The starting design is a 74-residue helical minibinder that lies against the helices of a Spo0E-like sporulation regulatory protein from Bacillales. All structures here are computed rather than measured, so every effect on binding is a prediction.

Target sequence: MDAKTLAEQIRELVEQLCLDAGYAAPELLAYIEKLEQDNRQMNQELKKLKLDAVRRASASAGMNSRLKDALRE

Starting binder sequence: SAREVERLGREIIRKLRKLHRLNPKVSLRLIDRFAPVLDQGVREARQSPMMATYAGQIFSAVLDPVEKLVARAQ

Co-folded model of the target and the binder:
């Protein structure tokens, strides 16, 4: 089970804040959704950078041959 | 920077406390739930400049509606 991201936790708190304050703004909710989208994109970019580092480490440490074995039929 | 993210987090808490004074329906309990999440953002911001930029964007986004709510309540 994945832990909630910073953006997800903040969105939940801001939504509750707006409900308690009696402030319903579709523009604010759309803005919060944009922040969640930006967070997902940033996490995808981080994932790509980590995979590149693993690939470089695998090439230098011979892990590349184990990955090939796992991918074979 | 991580220092700017920490400053934004402190600003958010200060304005939330002001909002509670102006509109008690915004409870202290809700404000207390913000504190650990903001602390998490500061810790993430200390990990790298990219995380600091990301956390800063989130904190700025939160500060905007909080300022609007304070202004509306005054």
């Amino acid at each position: 089970m994945d832990a909630k991201t910073l953006a997800e936790q903040i969105r939940e708190l801001v939504e509750q804040l707006c409900l308690d304050a009696g402030y319903a703004a579709p523009e604010l909710l759309a803005y919060i959704e944009k922040l969640e989208q930006d967070n997902r994109q940033m996490n995808q970019e981080l994932k790509k950078l980590k995979l590149d580092a693993v690939r470089r480490a695998s090439a230098s440490a011979g892990m590349n041959s184990r990955l090939k074995d796992a991918l074979r039929e | 920077s991580a220092r700017e993210v920490e400053r934004l987090g402190r600003e958010i808490i200060r304005k939330l406390r002001k909002l509670h004074r102006l509109n008690p329906k915004v409870s202290l309990r809700l404000i207390d739930r913000f504190a650990p999440v903001l602390d998490q953002g500061v810790r993430e911001a200390r990990q790298s400049p990219m995380m600091a930029t990301y956390a800063g964007q989130i904190f700025s986004a939160v500060l905007d509606p909080v300022e609007k709510l304070v202004a509306r309540a005054q």

The binder's second helix runs along target Q9, I10, L13, Q16 and L17, with a hydrogen bond from binder Q40 to target Q9. Its third helix stretches from Y54, against target N39 and M42, to R72, against target Y23. Binder L16 in the first helix and V26 in the following loop also meet target L17. Each candidate is made from, and compared with, the best design so far, called the parent sequence.

The first candidate, G56S+P65F, is predicted to bind far better than the starting design. Both substitutions lie in the third helix, where position 56 has no steady target contact as either glycine or serine. Binder P65 rests on target L28, whereas F65 reaches target L17, C18, Y23 and A25 as well. The ring plausibly fills a largely nonpolar pocket where a target helix turns into a loop. Replacing glycine and proline could also steady the binder's helix, and this comparison cannot apportion the gain. Both substitutions are carried forward.

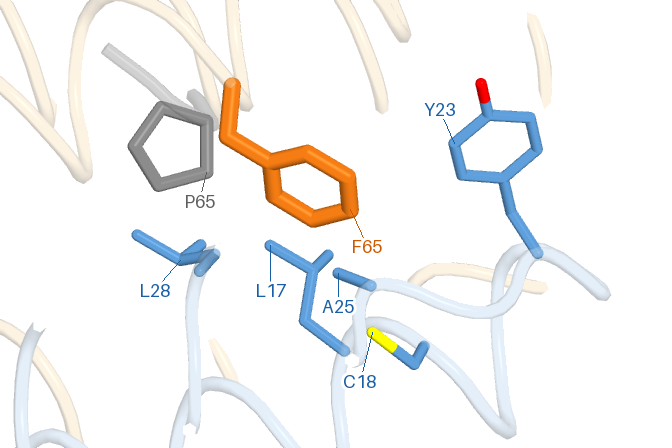
P65F is shown with the old side chain in gray, the new one in orange, and target L17, C18, Y23, A25 and L28 in blue. Only one of the repeated predictions is pictured each time, with dashes for its possible hydrogen bonds; the description keeps to bonds found in a majority of the models.

With D32E+F59L, predicted binding is about the same. Binder position 32, in the second helix, stays acidic and has no lasting partner on the target. In the third helix, F59 lies against target L6, while the smaller leucine only grazes target I10. The ring's contact seems dispensable here, and the parent sequence stands.

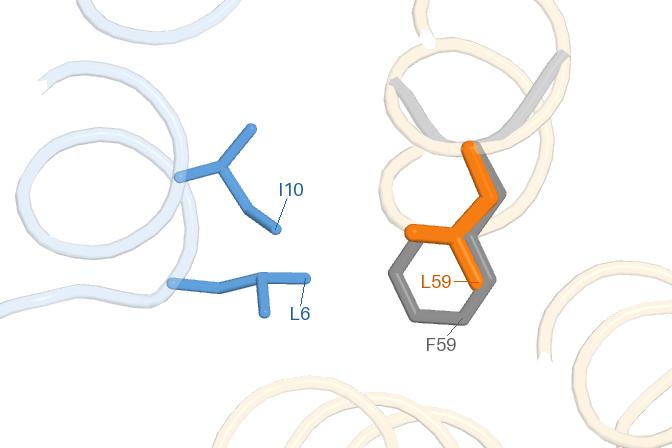
F59L is shown beside target L6 and I10.

M50L also leaves predicted binding essentially unchanged. Methionine at this third-helix position touches target M42 and L46, and the shorter, branched leucine keeps only M42. The extra reach apparently adds little, and the substitution is not adopted.

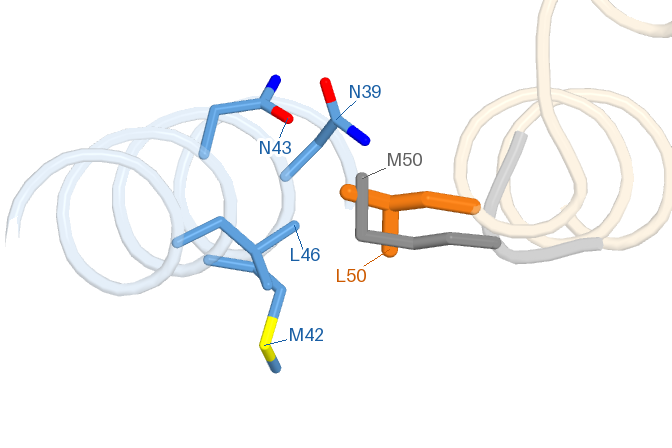
M50L is shown with target N39, M42, N43 and L46.

The candidate G41F+Y54T is predicted to bind about as well as the parent sequence. In the second helix, G41 hardly reaches target L6, but phenylalanine covers target L6, A7 and I10. Meanwhile binder I58 and F59 lose contacts with that same patch, so the ring may simply replace packing that was already there. Threonine at binder position 54 gives up tyrosine's contact with target L35 and forms a hydrogen bond to target N39. Gains and losses may cancel, and neither substitution is kept.

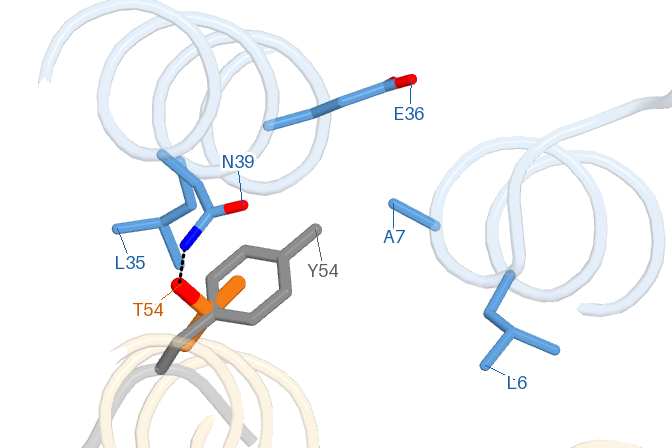
Y54T is shown among target L6, A7, L35, E36 and N39.

K25E+Y54F makes no appreciable difference to predicted binding. Binder loop position 25 only brushes target D20 with either charge, which may be why the reversal is tolerated. Binder F54 retains the contacts with target L35 and N39 and adds E36, suggesting that the tyrosine hydroxyl is not needed. The parent sequence stays as it is.

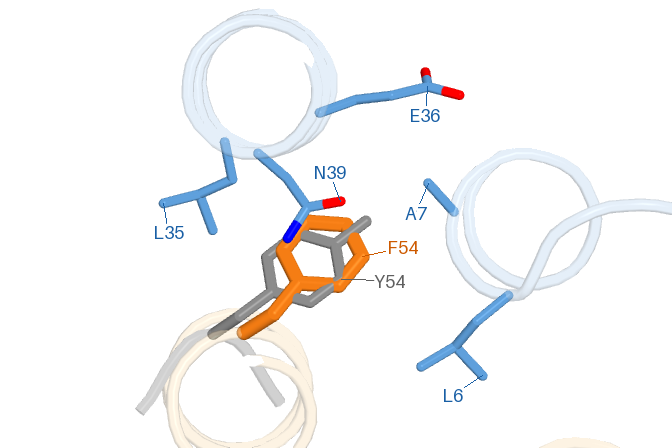
Y54F is shown with target L6, A7, L35, E36 and N39.

For N23L, predicted binding again holds level. The binder's loop asparagine sits at the fringe of target D20 and A21. Leucine settles against A21, but binder L69 loses its own contact with that residue. This looks like an even exchange, and N23 is retained.

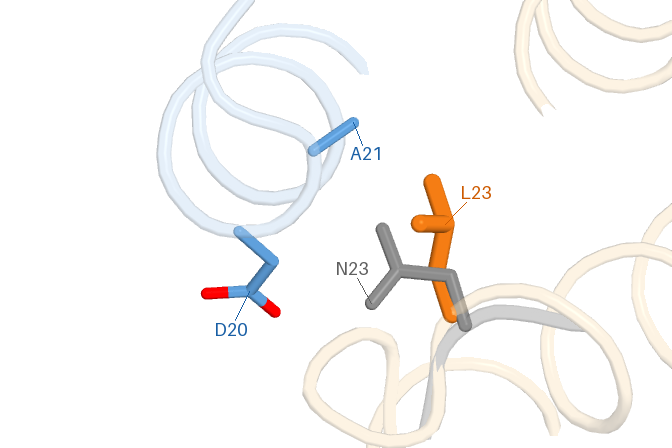
N23L is shown next to target D20 and A21.

S27P+F34W is predicted to strengthen binding. In the binder's loop, proline rests against target D20, which serine scarcely touched. In the second helix, tryptophan keeps phenylalanine's contact with target L13 and extends to V14, although binder I58 and F59 lose contacts around target L6. Proline may hold the loop in a useful shape, and the larger ring may bury more nonpolar surface, but their effects are not separated here. Both enter the parent sequence.

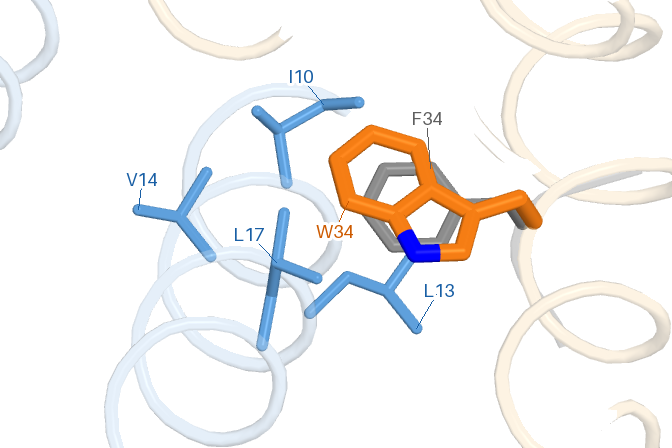
F34W is shown against target I10, L13, V14 and L17.

Predicted binding is stronger with A55I. Alanine at this third-helix position is almost out of reach of target L6, whereas isoleucine packs against it, and binder F59 gains a contact with target I10. As the only substitution, A55I accounts for the improvement, probably by closing a gap between nonpolar surfaces. It is carried forward.

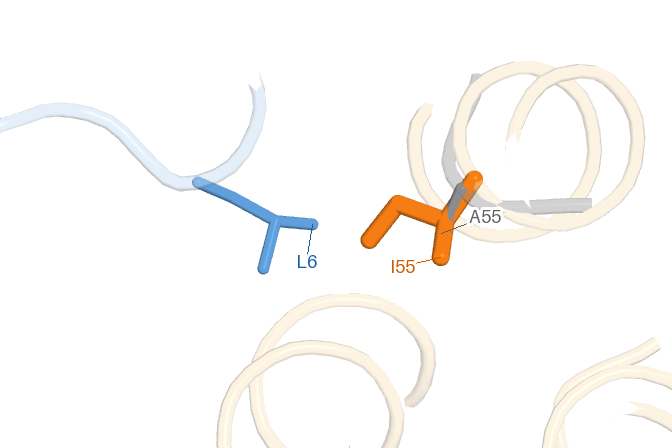
A55I is shown beside target L6.

The candidate Y54T+V66W is predicted to bind far worse. Binder T54 still touches target L35 and N39 and makes a hydrogen bond to the latter, but loses target E36. Further along the third helix, W66 presses on target L17, which valine only skimmed, while binder L16 and V26 lose their hold on that leucine. Since Y54T was tolerated alongside G41F, crowding by tryptophan is a reasonable suspicion, though neither substitution is tested alone. Both are discarded.

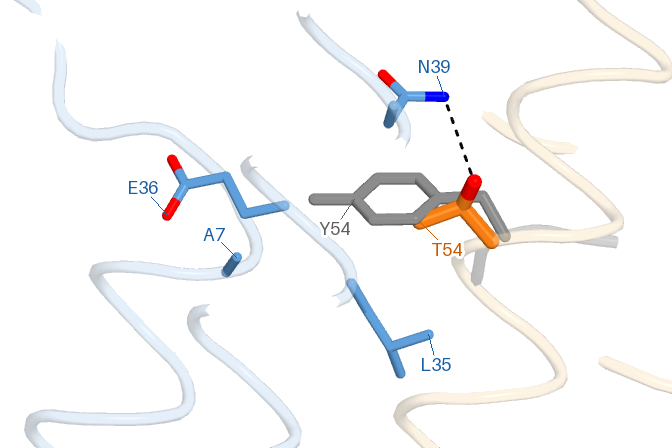
Y54T is shown with target A7, L35, E36 and N39.

G41Q is predicted to weaken binding. Glutamine makes fuller contact with target L6 than glycine does, but neighboring binder Q40 loses its hydrogen bond to target Q9, and binder F59 parts from target I10. Size alone is an incomplete explanation, because phenylalanine was tolerated here in an earlier pairing. A polar amide may suit this nonpolar patch poorly and fail to repay the contacts it disturbs. Glycine stays.

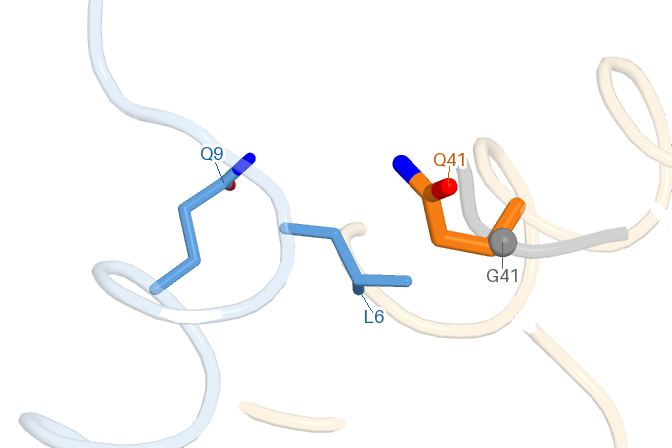
G41Q is shown near target L6 and Q9.

L19Q has little effect on predicted binding. Leucine in the binder's first helix makes only glancing contact with target L17, and glutamine is similarly remote from target A21. The position appears peripheral enough to accept a polar side chain. The parent sequence is unchanged.

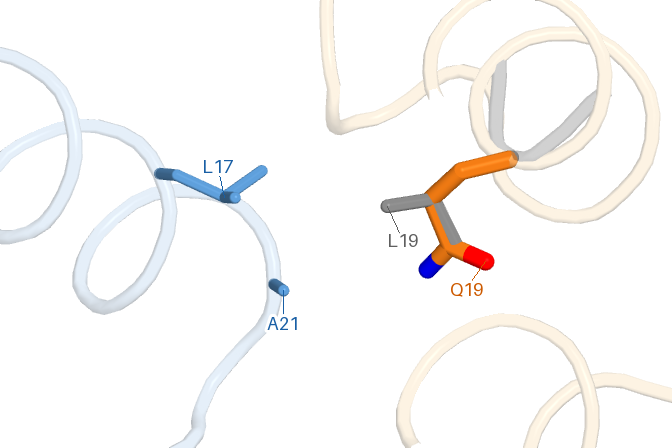
L19Q is shown with target L17 and A21.

With N23L+F65V, predicted binding is weaker. Binder L23 again meets target A21. Valine at binder position 65 keeps target L28 but lets go of C18, Y23 and A25, leaving a footprint like that of the original proline. Because N23L alone was neutral in an earlier parent sequence, loss of the ring is the likelier cause, which supports the idea that this pocket prefers a large side chain. Neither substitution is adopted.

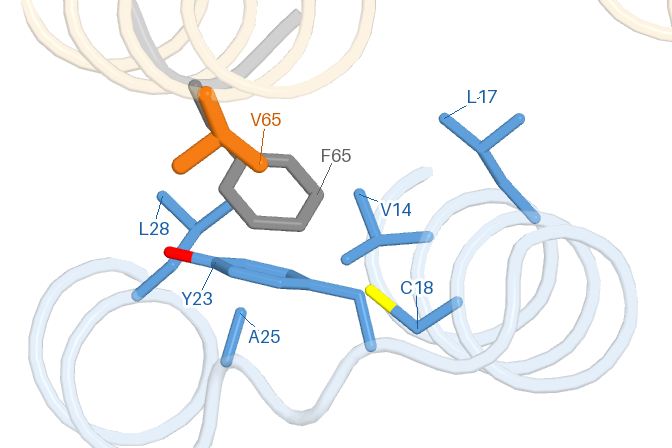
F65V is shown among target V14, L17, C18, Y23, A25 and L28.

L30Y+R72H is predicted to bind worse than the parent sequence. In the second helix, Y30 preserves leucine's contacts with target Q16 and L17 and adds hydrogen bonds to target D20 and the backbone of target Q16. In the third, histidine lies against target Y23 as arginine did. Apart from binder M50 leaving target L46, a loss tolerated before, the interface looks richer, so the contacts do not explain the result. L30 and R72 remain.

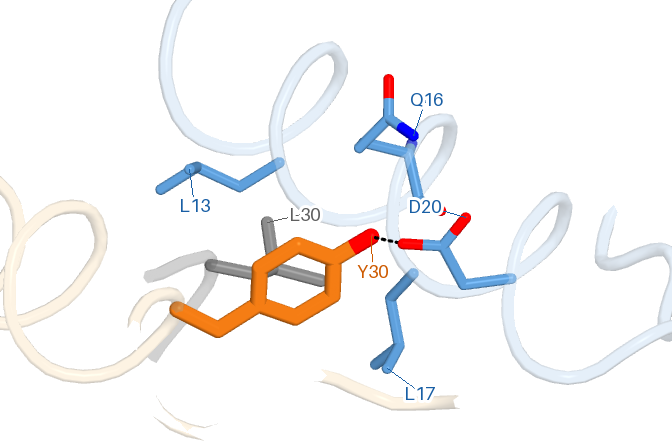
L30Y is shown against target L13, Q16, L17 and D20.

Predicted binding is far weaker for L30D+I58K. Aspartate at binder position 30 loses the packing against target Q16 and L17 and brings a negative charge close to target D20. In the third helix, I58 bridges target I10 and L35, whereas lysine touches only target A7, and binder M50 and Y54 shed contacts too. Charge repulsion and the cost of placing lysine among nonpolar residues could each contribute. The pair is dropped.

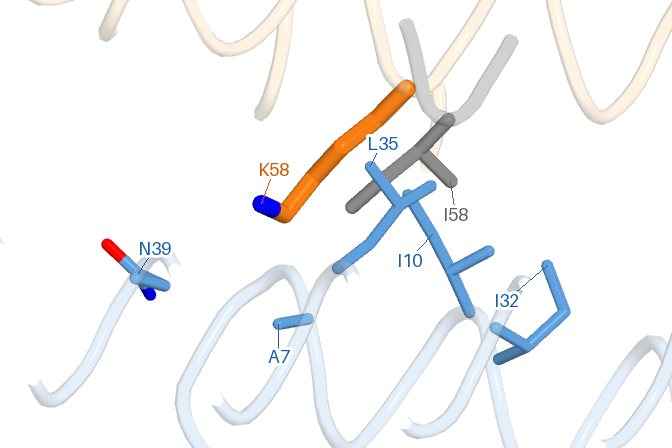
I58K is shown with target A7, I10, I32, L35 and N39.

V62R is predicted to weaken binding greatly. Valine in the third helix sits in light contact with target I10, V14, L28 and I32, all of them nonpolar. The arginine variant cannot be placed reliably on the target, so its contacts are unknown. A long, charged side chain probably finds neither room nor a polar partner there, a reminder that light contact does not always mean freedom to substitute. Valine is retained.

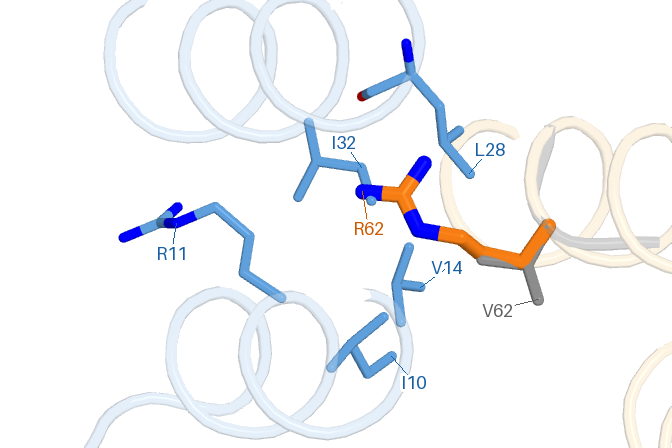
V62R is shown with the variant laid onto the pose of the parent sequence, near target I10, R11, V14, L28 and I32.

W34V leaves predicted binding about where it was. Valine keeps the contact with target L13 and loses V14. Contacts around the binder's loop also shift: binder V26 leaves target D20 and A21, while binder K25 meets target A21 and binder N23 forms a hydrogen bond to target Y23. The large ring thus seems unnecessary. This hints that S27P mattered in the earlier pair, although the rearranged contacts may be compensating. The parent sequence keeps W34.

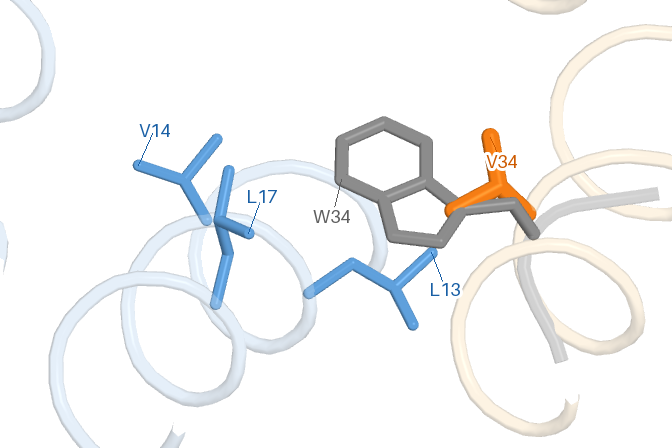
W34V is shown beside target L13, V14 and L17.

The best design overall is S27P+F34W+A55I+G56S+P65F. It is predicted to bind far better than the starting design, and its interface is modeled with confidence.

Final binder sequence: SAREVERLGREIIRKLRKLHRLNPKVPLRLIDRWAPVLDQGVREARQSPMMATYISQIFSAVLDFVEKLVARAQ

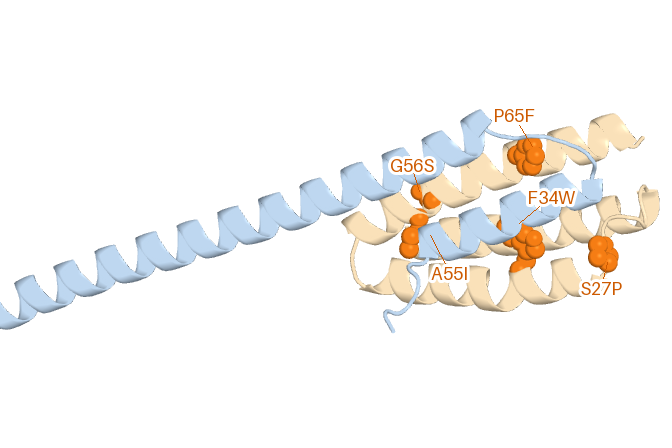
The final complex is shown with the target in pale blue, the binder in pale orange, and the side chains that differ from the start as orange spheres.

Against this target, the predictions favor a mostly nonpolar face built from the binder's second and third helices. At one end they favor a large hydrophobic side chain such as phenylalanine at binder position 65, reaching target C18, Y23, A25 and L28. Toward the other they favor isoleucine at binder position 55, against target L6. Between these, aliphatic side chains suit binder positions 58 and 62. Binder L16, V26, L30 and L69 gather around target L17, and binder Q40 supplies a hydrogen bond to target Q9. Binder P27 and S56 belong to the favored design, though neither is tested alone. There is more latitude at binder positions 34, 50 and 54, where other nonpolar side chains serve about equally well, and at the peripheral positions 19, 23, 25 and 32.

The predictions disfavor arginine at binder position 62 and glutamine at 41. From paired substitutions, they also caution against a negative charge at binder position 30 near target D20, a positive charge at 58, a small side chain at 65, a bulky one at 66, and the combination L30Y+R72H. They tend to favor added contact where it fills open nonpolar space, rather than where it merely takes the place of a neighbor.